The target is an NmrA-like domain-containing protein from Dothideomycetes, possibly a single domain of it.

Target sequence: MYIDFVPSLVGTENIIRGPAGSGRVSIVAREDIARLAAAVLADPDRYVGVTYDVTGREALSMEEIAATIGAARGREVRFYDETVEEAYASREGYGVPGWQLDAWVSTYTAIRSGILAPVSNALEYVTGRAPMTLAEYFGANPE

Starting nanobody, numbered sequentially along the chain: EVQLVESGGGVVQPGGSLRLSCVASRISVSEVIMAWYRQTPGNQRDWLATILRGGITGYADSVKGRFTVSRDNAKNTVYLQMNSLRPEDTALYYCRDYSNNYWGQGTLVTVSS

Modelled complex:
């Protein structure tokens, strides 16, 4: 999940909703991914045959993500932990194909599973600078 | 288990100031997201202010410019400086460890003439 898309998760009444439980995610800015790609392309022989897990600097729960957005917006943003059944029901009114509903809901169930929580130092190791946090992203991109 | 103890509440005249303190145990206030809320009788708790791990702060529009959240990592304490207090600021004030979802017991602030 990219930091750049996180603000769009906030729905009506300043609520983010999804079946994420207490799961955590290591969100990363698209700008930081671009920095990594540029560093690799500038010295391709150094990185031949190497695979990196590209992550953000910290793993956050959906409740913590909501708090960070709320602080930046001057309003409380809350997280509602849906069941899977609730998540499909709450999204039915969008009129999208079933595979789109699956994609939306699976983002949160992946977070719940813990598979998105690991943090690596790959970005700092390759680029010499740690990736930005969600809070730092909002500081660089006010409002 | 995390414990949060608020203090500094009391009775103050309109236009006055108070500083609330929240002393934490079994967590480091620099490693979690801390927040302040208030509650009037018959209402839900209202969010007021947040201080993030990196020290960036955020405020509800209703208190922006009058309230300041801060922390002292050496004392493991979060503060809420409240200035230009109004009668509508009368409430029970809570600190919260947002990262672990623990609440304090609250400290009462009464603003009356």
């Amino acid at each position: 999940m990219y930091i750049d898309f996180v603000p769009s998760l906030v729905g009506t009444e300043n609520i983010i909703r999804g079946p994420a439980g207490s799961g955590r995610v290591s969100i990363v800015a698209r700008e930081d991914i671009a920095r990594l790609a540029a560093a690799v392309l500038a010295d391709p022989d150094r990185y031949v045959g190497v695979t990196y897990d590209v992550t953000g600097r910290e793993a956050l729960s959906m409740e913590e993500i909501a708090a960070t957005i709320g602080a930046a917006r001057g309003r409380e943003v809350r997280f509602y932990d849906e069941t899977v059944e609730e998540a499909y029901a709450s999204r039915e009114g969008y009129g999208v194909p079933g595979w789109q509903l699956d994609a939306w809901v699976s983002t949160y169930t992946a977070i719940r599973s813990g598979i998105l929580a690991p943090v690596s130092n790959a970005l700092e190791y390759v680029t010499g600078r740690a990736p930005m946090t969600l809070a730092e992203y909002f500081g660089a991109n006010p409002e | 288990e995390v414990q949060l103890v608020e203090s500094g509440g009391g009775v103050v005249q309109p236009g006055g100031s108070l500083r609330l303190s929240c002393v934490a145990s079994r967590i480091s206030v620099s490693e979690v997201i801390m927040a302040w809320y208030r509650q009037t009788p018959g209402n839900q708790r209202d969010w007021l202010a947040t201080i993030l791990r990196g020290g960036i702060t955020g405020y509800a529009d209703s208190v922006k410019g009058r309230f300041t959240v801060s922390r002292d990592n050496a004392k493991n304490t979060v503060y809420l400086q409240m200035n230009s207090l109004r009668p509508e600021d009368t409430a029970l004030y809570y600190c919260r460890d947002y990262s672990n979802n623990y609440w304090g017991q609250g400290t009462l602030v009464t603003v009356s003439s």

All structures and outcomes here are computed predictions, and none has been tested experimentally.

Problem. Is the binder with I33A, L52T and Y98L predicted to be weaker or stronger than the starting design?

Solution. Far weaker. In the starting binder, I33 in CDR1 rests against the target's E64 and A67, L52 in CDR2 against T68 and A135, and Y98 in CDR3 against E63 and A67. All are helical target residues. The candidate has no reliable placement on the target. Each substitution shrinks a side chain, which plausibly loosens the fit, but their effects cannot be separated. The starting design remains the running best.

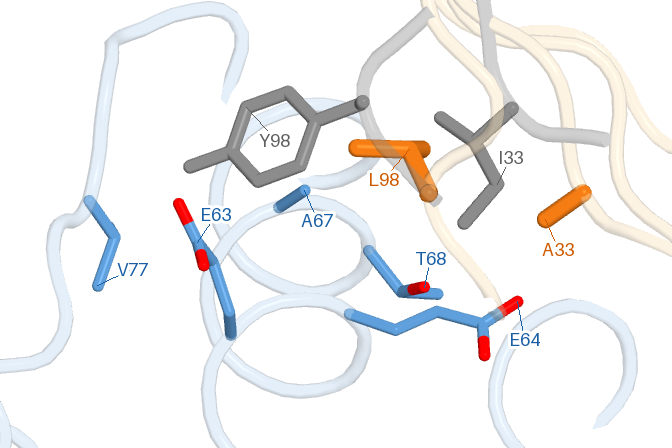
Y98L and I33A near the target's E63, E64 and A67, with old side chains gray, new ones orange and target residues blue. The close-ups each come from a single predicted structure, whose polar contacts are dashed; a bond that most other predictions lack is treated as absent in the text.

Problem. Say whether R53S raises predicted binding.

Solution. It doesn't; it lowers it sharply. The binder's R53, in CDR2, forms salt bridges with the target's E58 and E64, although it also lies near the positive R24. With serine there, no dependable binding position emerges. Serine is short and neutral, so losing the bridges probably costs much more than any relief from repulsion gains. R53 stays.

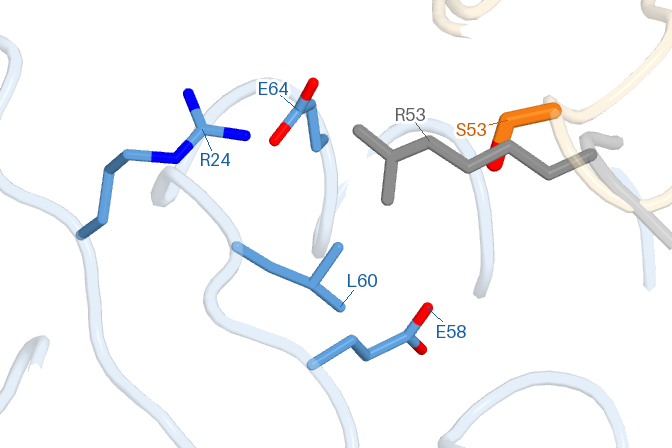
R53S with the target's R24, E58 and E64.

Problem. Is the G58R variant predicted to be a poorer binder of the target than the running best?

Solution. Yes, a much poorer binder. The binder's G58, in CDR2, only grazes the target's A71, and the arginine candidate cannot be placed with confidence. Glycine has no side chain, so it may let the binder approach this helix more closely than a larger residue would. G58 is kept.

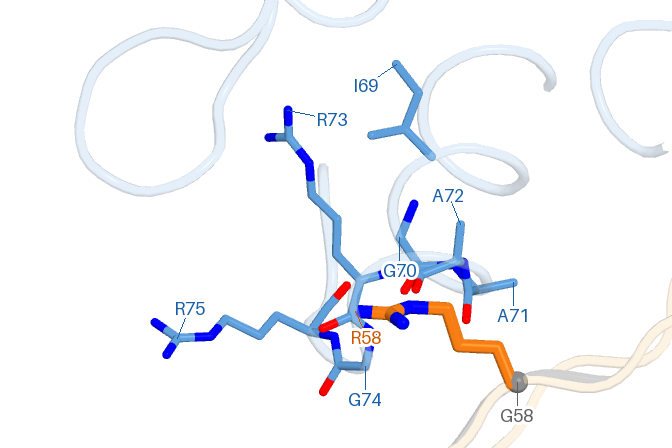
G58R, laid onto the earlier design's pose, near the target's G70, A71 and A72.

Problem. Is the variant with L52S, G58P and R96F expected to be worse at binding than the running best?

Solution. Yes, far worse. Beforehand, the binder's L52 lies against the target's T68 and A135, G58 brushes A71, and R96 in CDR3 forms a salt bridge with E63. Afterwards, no arrangement of the complex is convincing. Serine offers less nonpolar surface, proline constrains the backbone, and phenylalanine cannot pair with a carboxylate. Any of these could contribute, and none is carried forward.

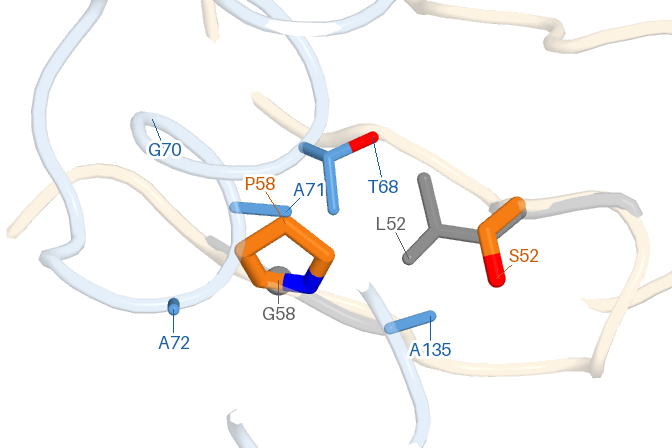
G58P and L52S, laid onto the earlier design's pose, near the target's T68, A71 and A135.

Problem. Weaker or stronger, by prediction: the binder with R96K?

Solution. Stronger. Lysine at this CDR3 position makes a salt bridge with the target's E63, just as arginine does. Both are long and positive, which suits an exposed glutamate, but the contacts do not show why lysine does better here. This candidate becomes the running best.

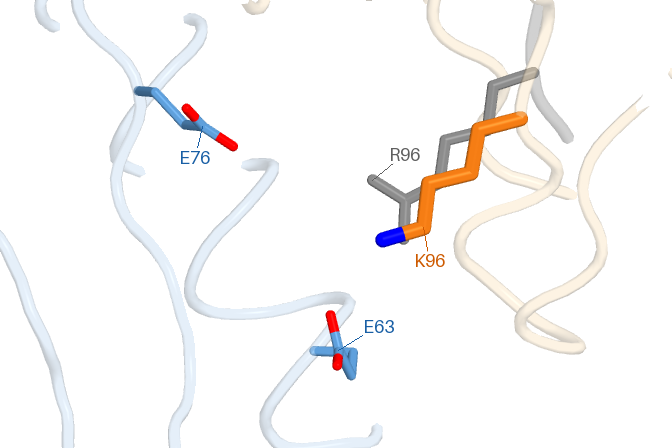
R96K with the target's E63 and E76.

Problem. Say whether N100Y raises computed binding.

Solution. It does. Neither asparagine nor tyrosine at the binder's position 100, in CDR3, keeps a lasting contact with the target, so the contacts leave the gain unexplained. An influence on the loop's shape is only a possibility. The running best now carries R96K and N100Y.

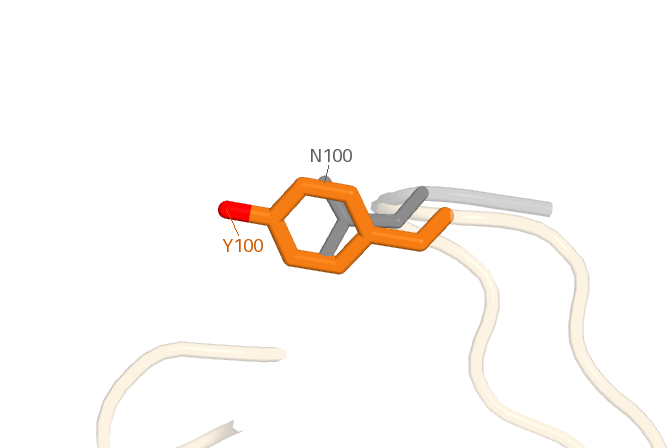
N100Y, with no target residue close enough to be drawn.

Problem. Is the E31D variant modelled as a poorer binder than the running best?

Solution. No, a roughly equivalent binder. The substitution shortens an acidic side chain in CDR1, and neither version consistently touches the target. Elsewhere, the binder's N101 comes to rest against the target's E63, without a clear benefit. E31 stays.

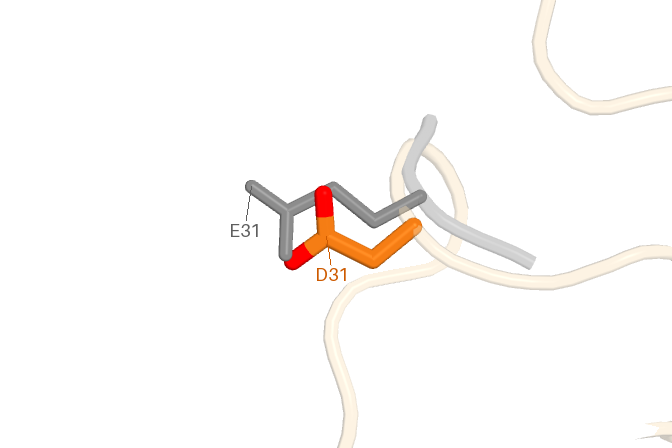
E31D, with no target residue near enough to show.

Problem. Is the Y98W variant predicted to be worse at binding than the running best?

Solution. Yes, far worse. The binder's Y98 sits against the target's A67, whereas tryptophan lies against E76 and R78 instead. The binder's I33 picks up A67, but its W47 and T50 lose the target's A71, and its R53 loses the salt bridge to E58. The larger ring seems not to fit where tyrosine does, unsettling contacts well beyond CDR3. Y98 is retained.

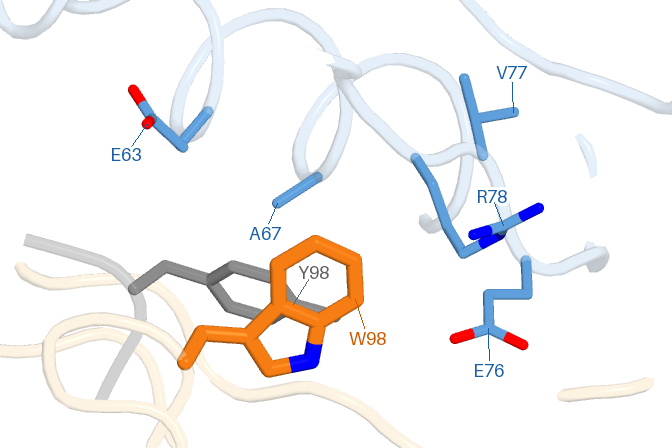
Y98W with the target's A67, E76 and R78.

Problem. With V29F, is predicted binding weaker or stronger?

Solution. Neither. This CDR1 position makes no persistent contact with the target as valine or as phenylalanine, so the added nonpolar surface appears to go unused. The binder's N101 gains contact with the target's E63, while its W47 loses A71. The running best is unchanged.

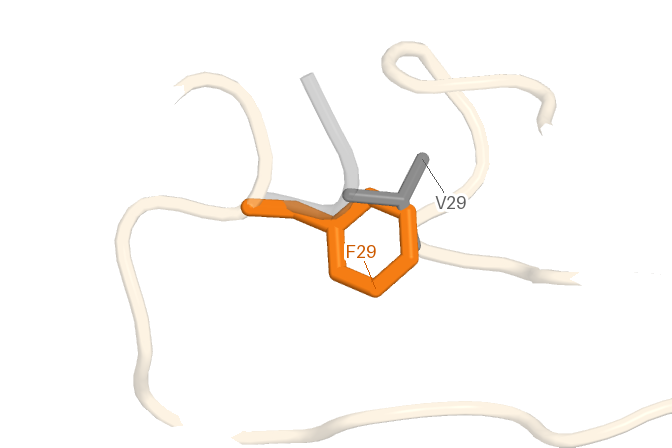
V29F, with no target residue within drawing range.

Problem. Say whether R53Y raises predicted binding.

Solution. It doesn't; it lowers it. Tyrosine hydrogen-bonds to the target's E64 but gives up arginine's salt bridges with E58 and E64. The nearby positive charge of the target's R24 is no longer an issue, yet that is not enough. Together with the larger loss for serine, this suggests that reaching E64 helps and that a charged link to both glutamates helps more. R53 stays.

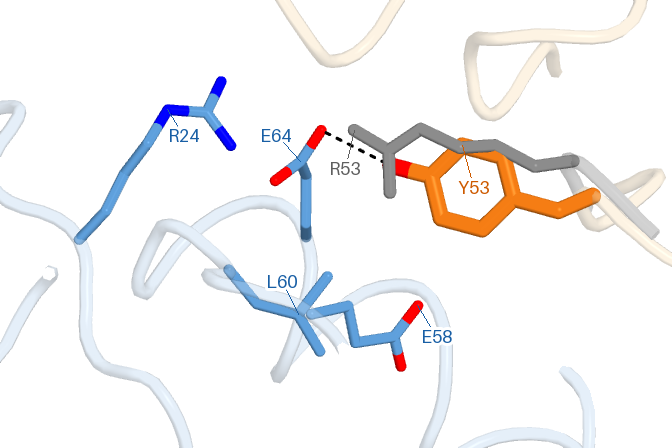
R53Y with the target's R24, E58 and E64.

Problem. Is the S30G variant expected to be a poorer binder than the running best?

Solution. No, it binds about equally well in the prediction. The binder's position 30, in CDR1, has no regular contact with the target before or after. Glycine removes a hydroxyl and allows more backbone freedom, and neither seems to matter here. The substitution is not adopted.

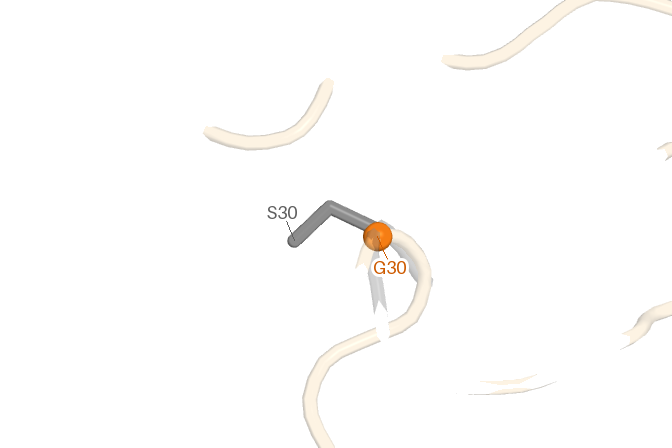
S30G, with no target residue close enough to appear.

Problem. Is the variant with G58R, Y59F and Y98I computed to be worse at binding than the running best?

Solution. Yes, far worse. In the running best, the CDR2 residues G58 and Y59 both skim the target's A71, Y59 also skims G74, and Y98 rests on A67. The candidate finds no trustworthy position on the target. G58R alone has the same effect in the starting design and may suffice here, so little can be concluded about removing the hydroxyl at 59 or the ring at 98. All three are dropped.

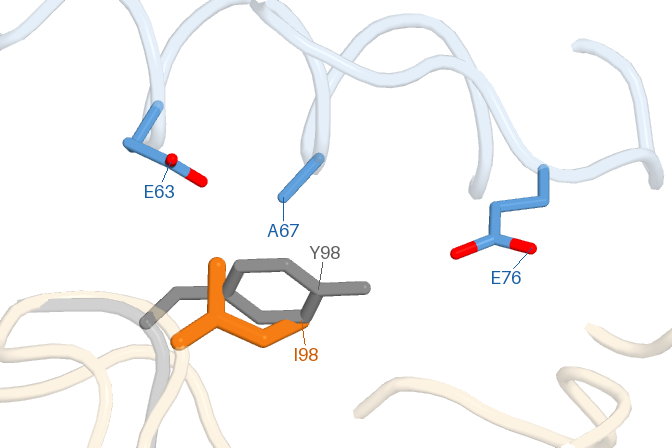
Y98I, laid onto the earlier design's pose, with the target's E63, A67 and E76.

Problem. Weaker or stronger in the prediction: the binder with V32S, G55D and K96R?

Solution. Stronger. The binder's positions 32 in CDR1 and 55 in CDR2 become more polar, but neither holds a contact with the target before or after. In the running best, K96 makes only a glancing contact with the target's E63, and arginine restores the salt bridge. That is a plausible contribution, but lysine does better in the earlier single substitution, and no candidate isolates these changes in this setting. The gain belongs to the group. The new running best differs from the start by V32S, G55D and N100Y.

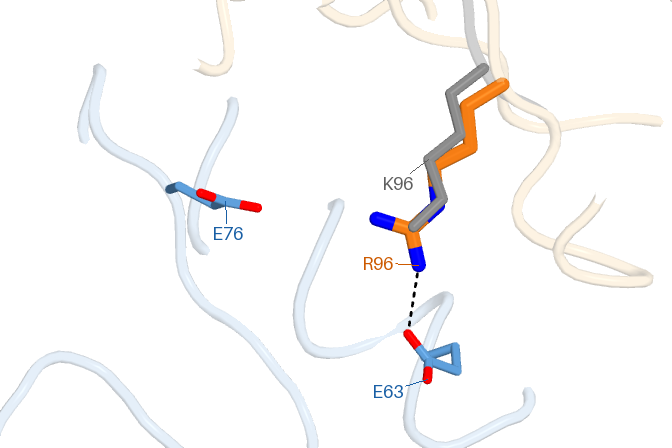
K96R with the target's E63 and E76.

Problem. Say whether G58P raises modelled binding.

Solution. It doesn't; it lowers it greatly. The binder's G58 makes only light contact with the target's A71, yet with proline the complex has no credible arrangement. Arginine and proline are very different, and each alone has this effect. The position therefore seems to need glycine's small size, its backbone freedom, or both. G58 stays.

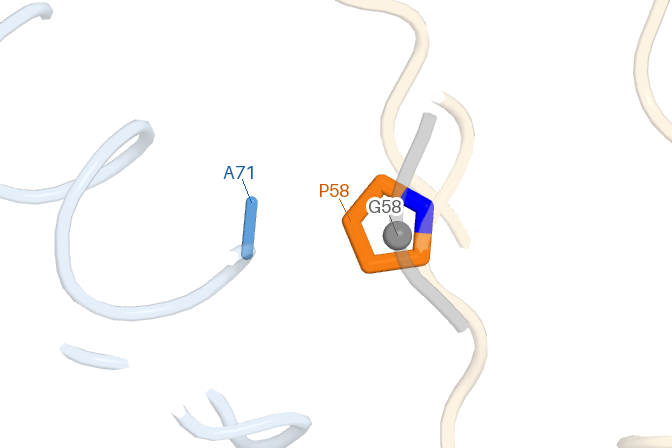
G58P beside the target's A71.

Problem. Is the R96Y variant predicted to be a poorer binder than the running best?

Solution. No, a comparable binder. Arginine's salt bridge with the target's E63 gives way to a hydrogen bond from tyrosine. A positive charge thus appears dispensable at the binder's position 96, provided a polar group still reaches the glutamate. With no clear gain, R96 is kept.

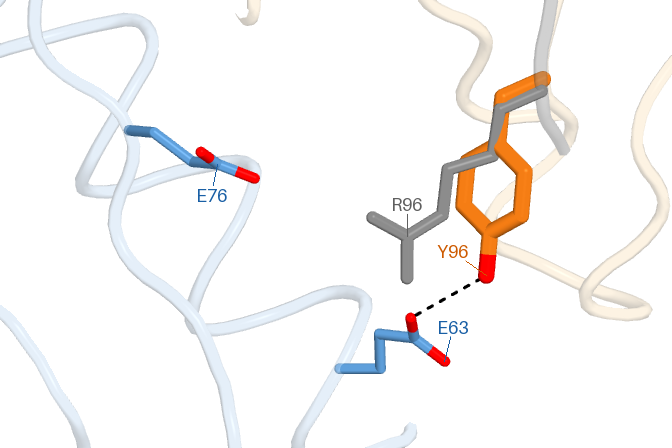
R96Y with the target's E63 and E76.

Problem. Is the R96S variant expected to be worse at binding than the running best?

Solution. Yes, worse. The salt bridge with the target's E63 disappears, serine makes no stable contact in its place, and the binder shifts. Its I33 and L52 gain the target's A67 and its Y98 gains E76, while W47 and T50 lose A71 and L52 loses T68. Serine has a hydroxyl, as tyrosine does, so the likely difference is reach: arginine, lysine and tyrosine can all extend to E63. R96 stays.

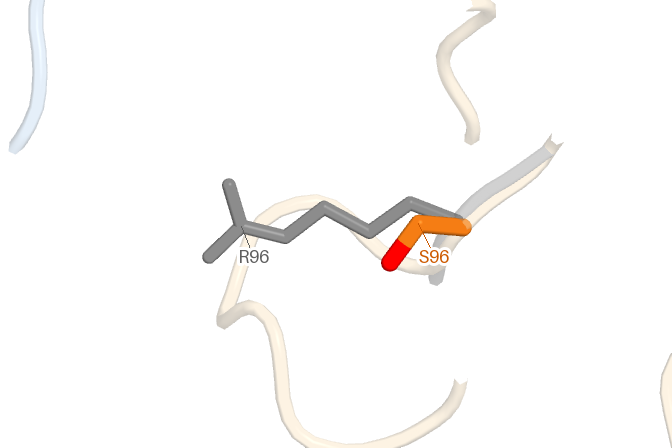
R96S, with the old binder laid onto the new pose and no target residue close enough to be drawn.

Problem. Is the binder with L52Y predicted to be weaker or stronger?

Solution. Far weaker. The binder's L52 nestles against T68 and A71 on the target's helix, and with tyrosine the binder cannot be reliably positioned. A long, rigid ring may be too much for a spot that leucine fits. The smaller threonine and serine also appear in candidates that fare badly, though only alongside other substitutions. L52 is retained.

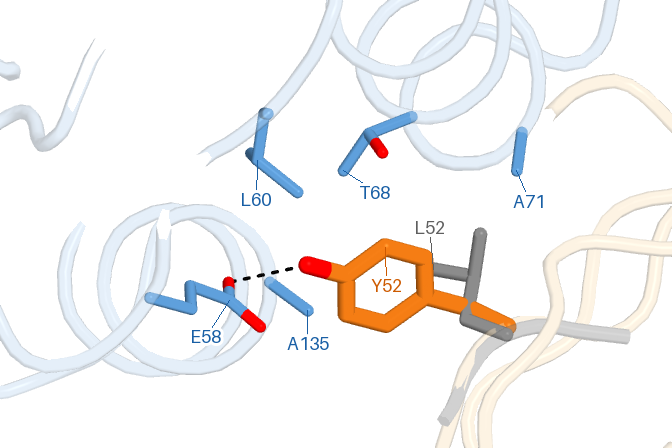
L52Y with the target's T68, A71 and A135.

Problem. Say whether Y59V raises predicted binding.

Solution. It doesn't; binding is about flat. Valine at this CDR2 position brushes the target's A71 and G74 as lightly as tyrosine does, so the ring seems to add little. The binder's framework residue D61 gains contact with the target's G74, including a hydrogen bond between their backbones, without a clear benefit. The running best stands.

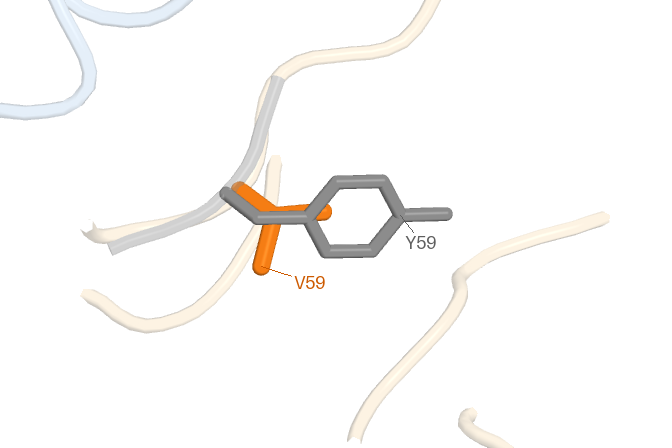
Y59V, with no target residue near enough to be drawn.

The best design overall carries V32S, G55D and N100Y, with position 96 back at its original arginine. It is predicted to bind far better than the start, and its modelled interface is moderately confident. None of the three changed residues makes a sustained contact with the target, so direct contacts do not account for the improvement.

Final sequence: EVQLVESGGGVVQPGGSLRLSCVASRISVSESIMAWYRQTPGNQRDWLATILRGDITGYADSVKGRFTVSRDNAKNTVYLQMNSLRPEDTALYYCRDYSYNYWGQGTLVTVSS

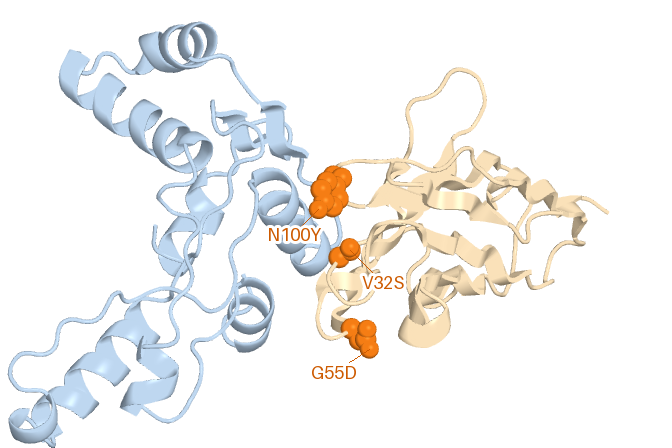
The whole final complex, with the target pale blue, the binder pale orange and the side chains that differ from the start as orange spheres.

The predictions favor a binder that meets the target's glutamates with long polar side chains and fits closely along the helix from E63 to A71. At binder position 53 they favor arginine, which bridges the target's E58 and E64 despite the nearby R24. At position 96 they favor a side chain that can reach and bond with the target's E63: arginine, lysine or tyrosine. Along the helix, they favor keeping the binder's L52 against T68 and A71, Y98 against A67, and glycine at 58 beside A71.

Other binder residues complete the modelled interface but are not tested individually. I33 and S99 meet the target's E64, T50 meets A71, I56 meets A135 and N101 meets E63. In the framework, Y37 hydrogen-bonds to the target's E76, and W47 covers A71 and the loop from G74 to E76.

The predictions favor keeping the binder's Y100 and the S32 and D55 pair, and they tolerate the single substitutions tried at 29, 30, 31 and 59. They argue against serine at 53 or 96, a neutral tyrosine at 53, larger rings at 52 or 98, and arginine or proline at 58.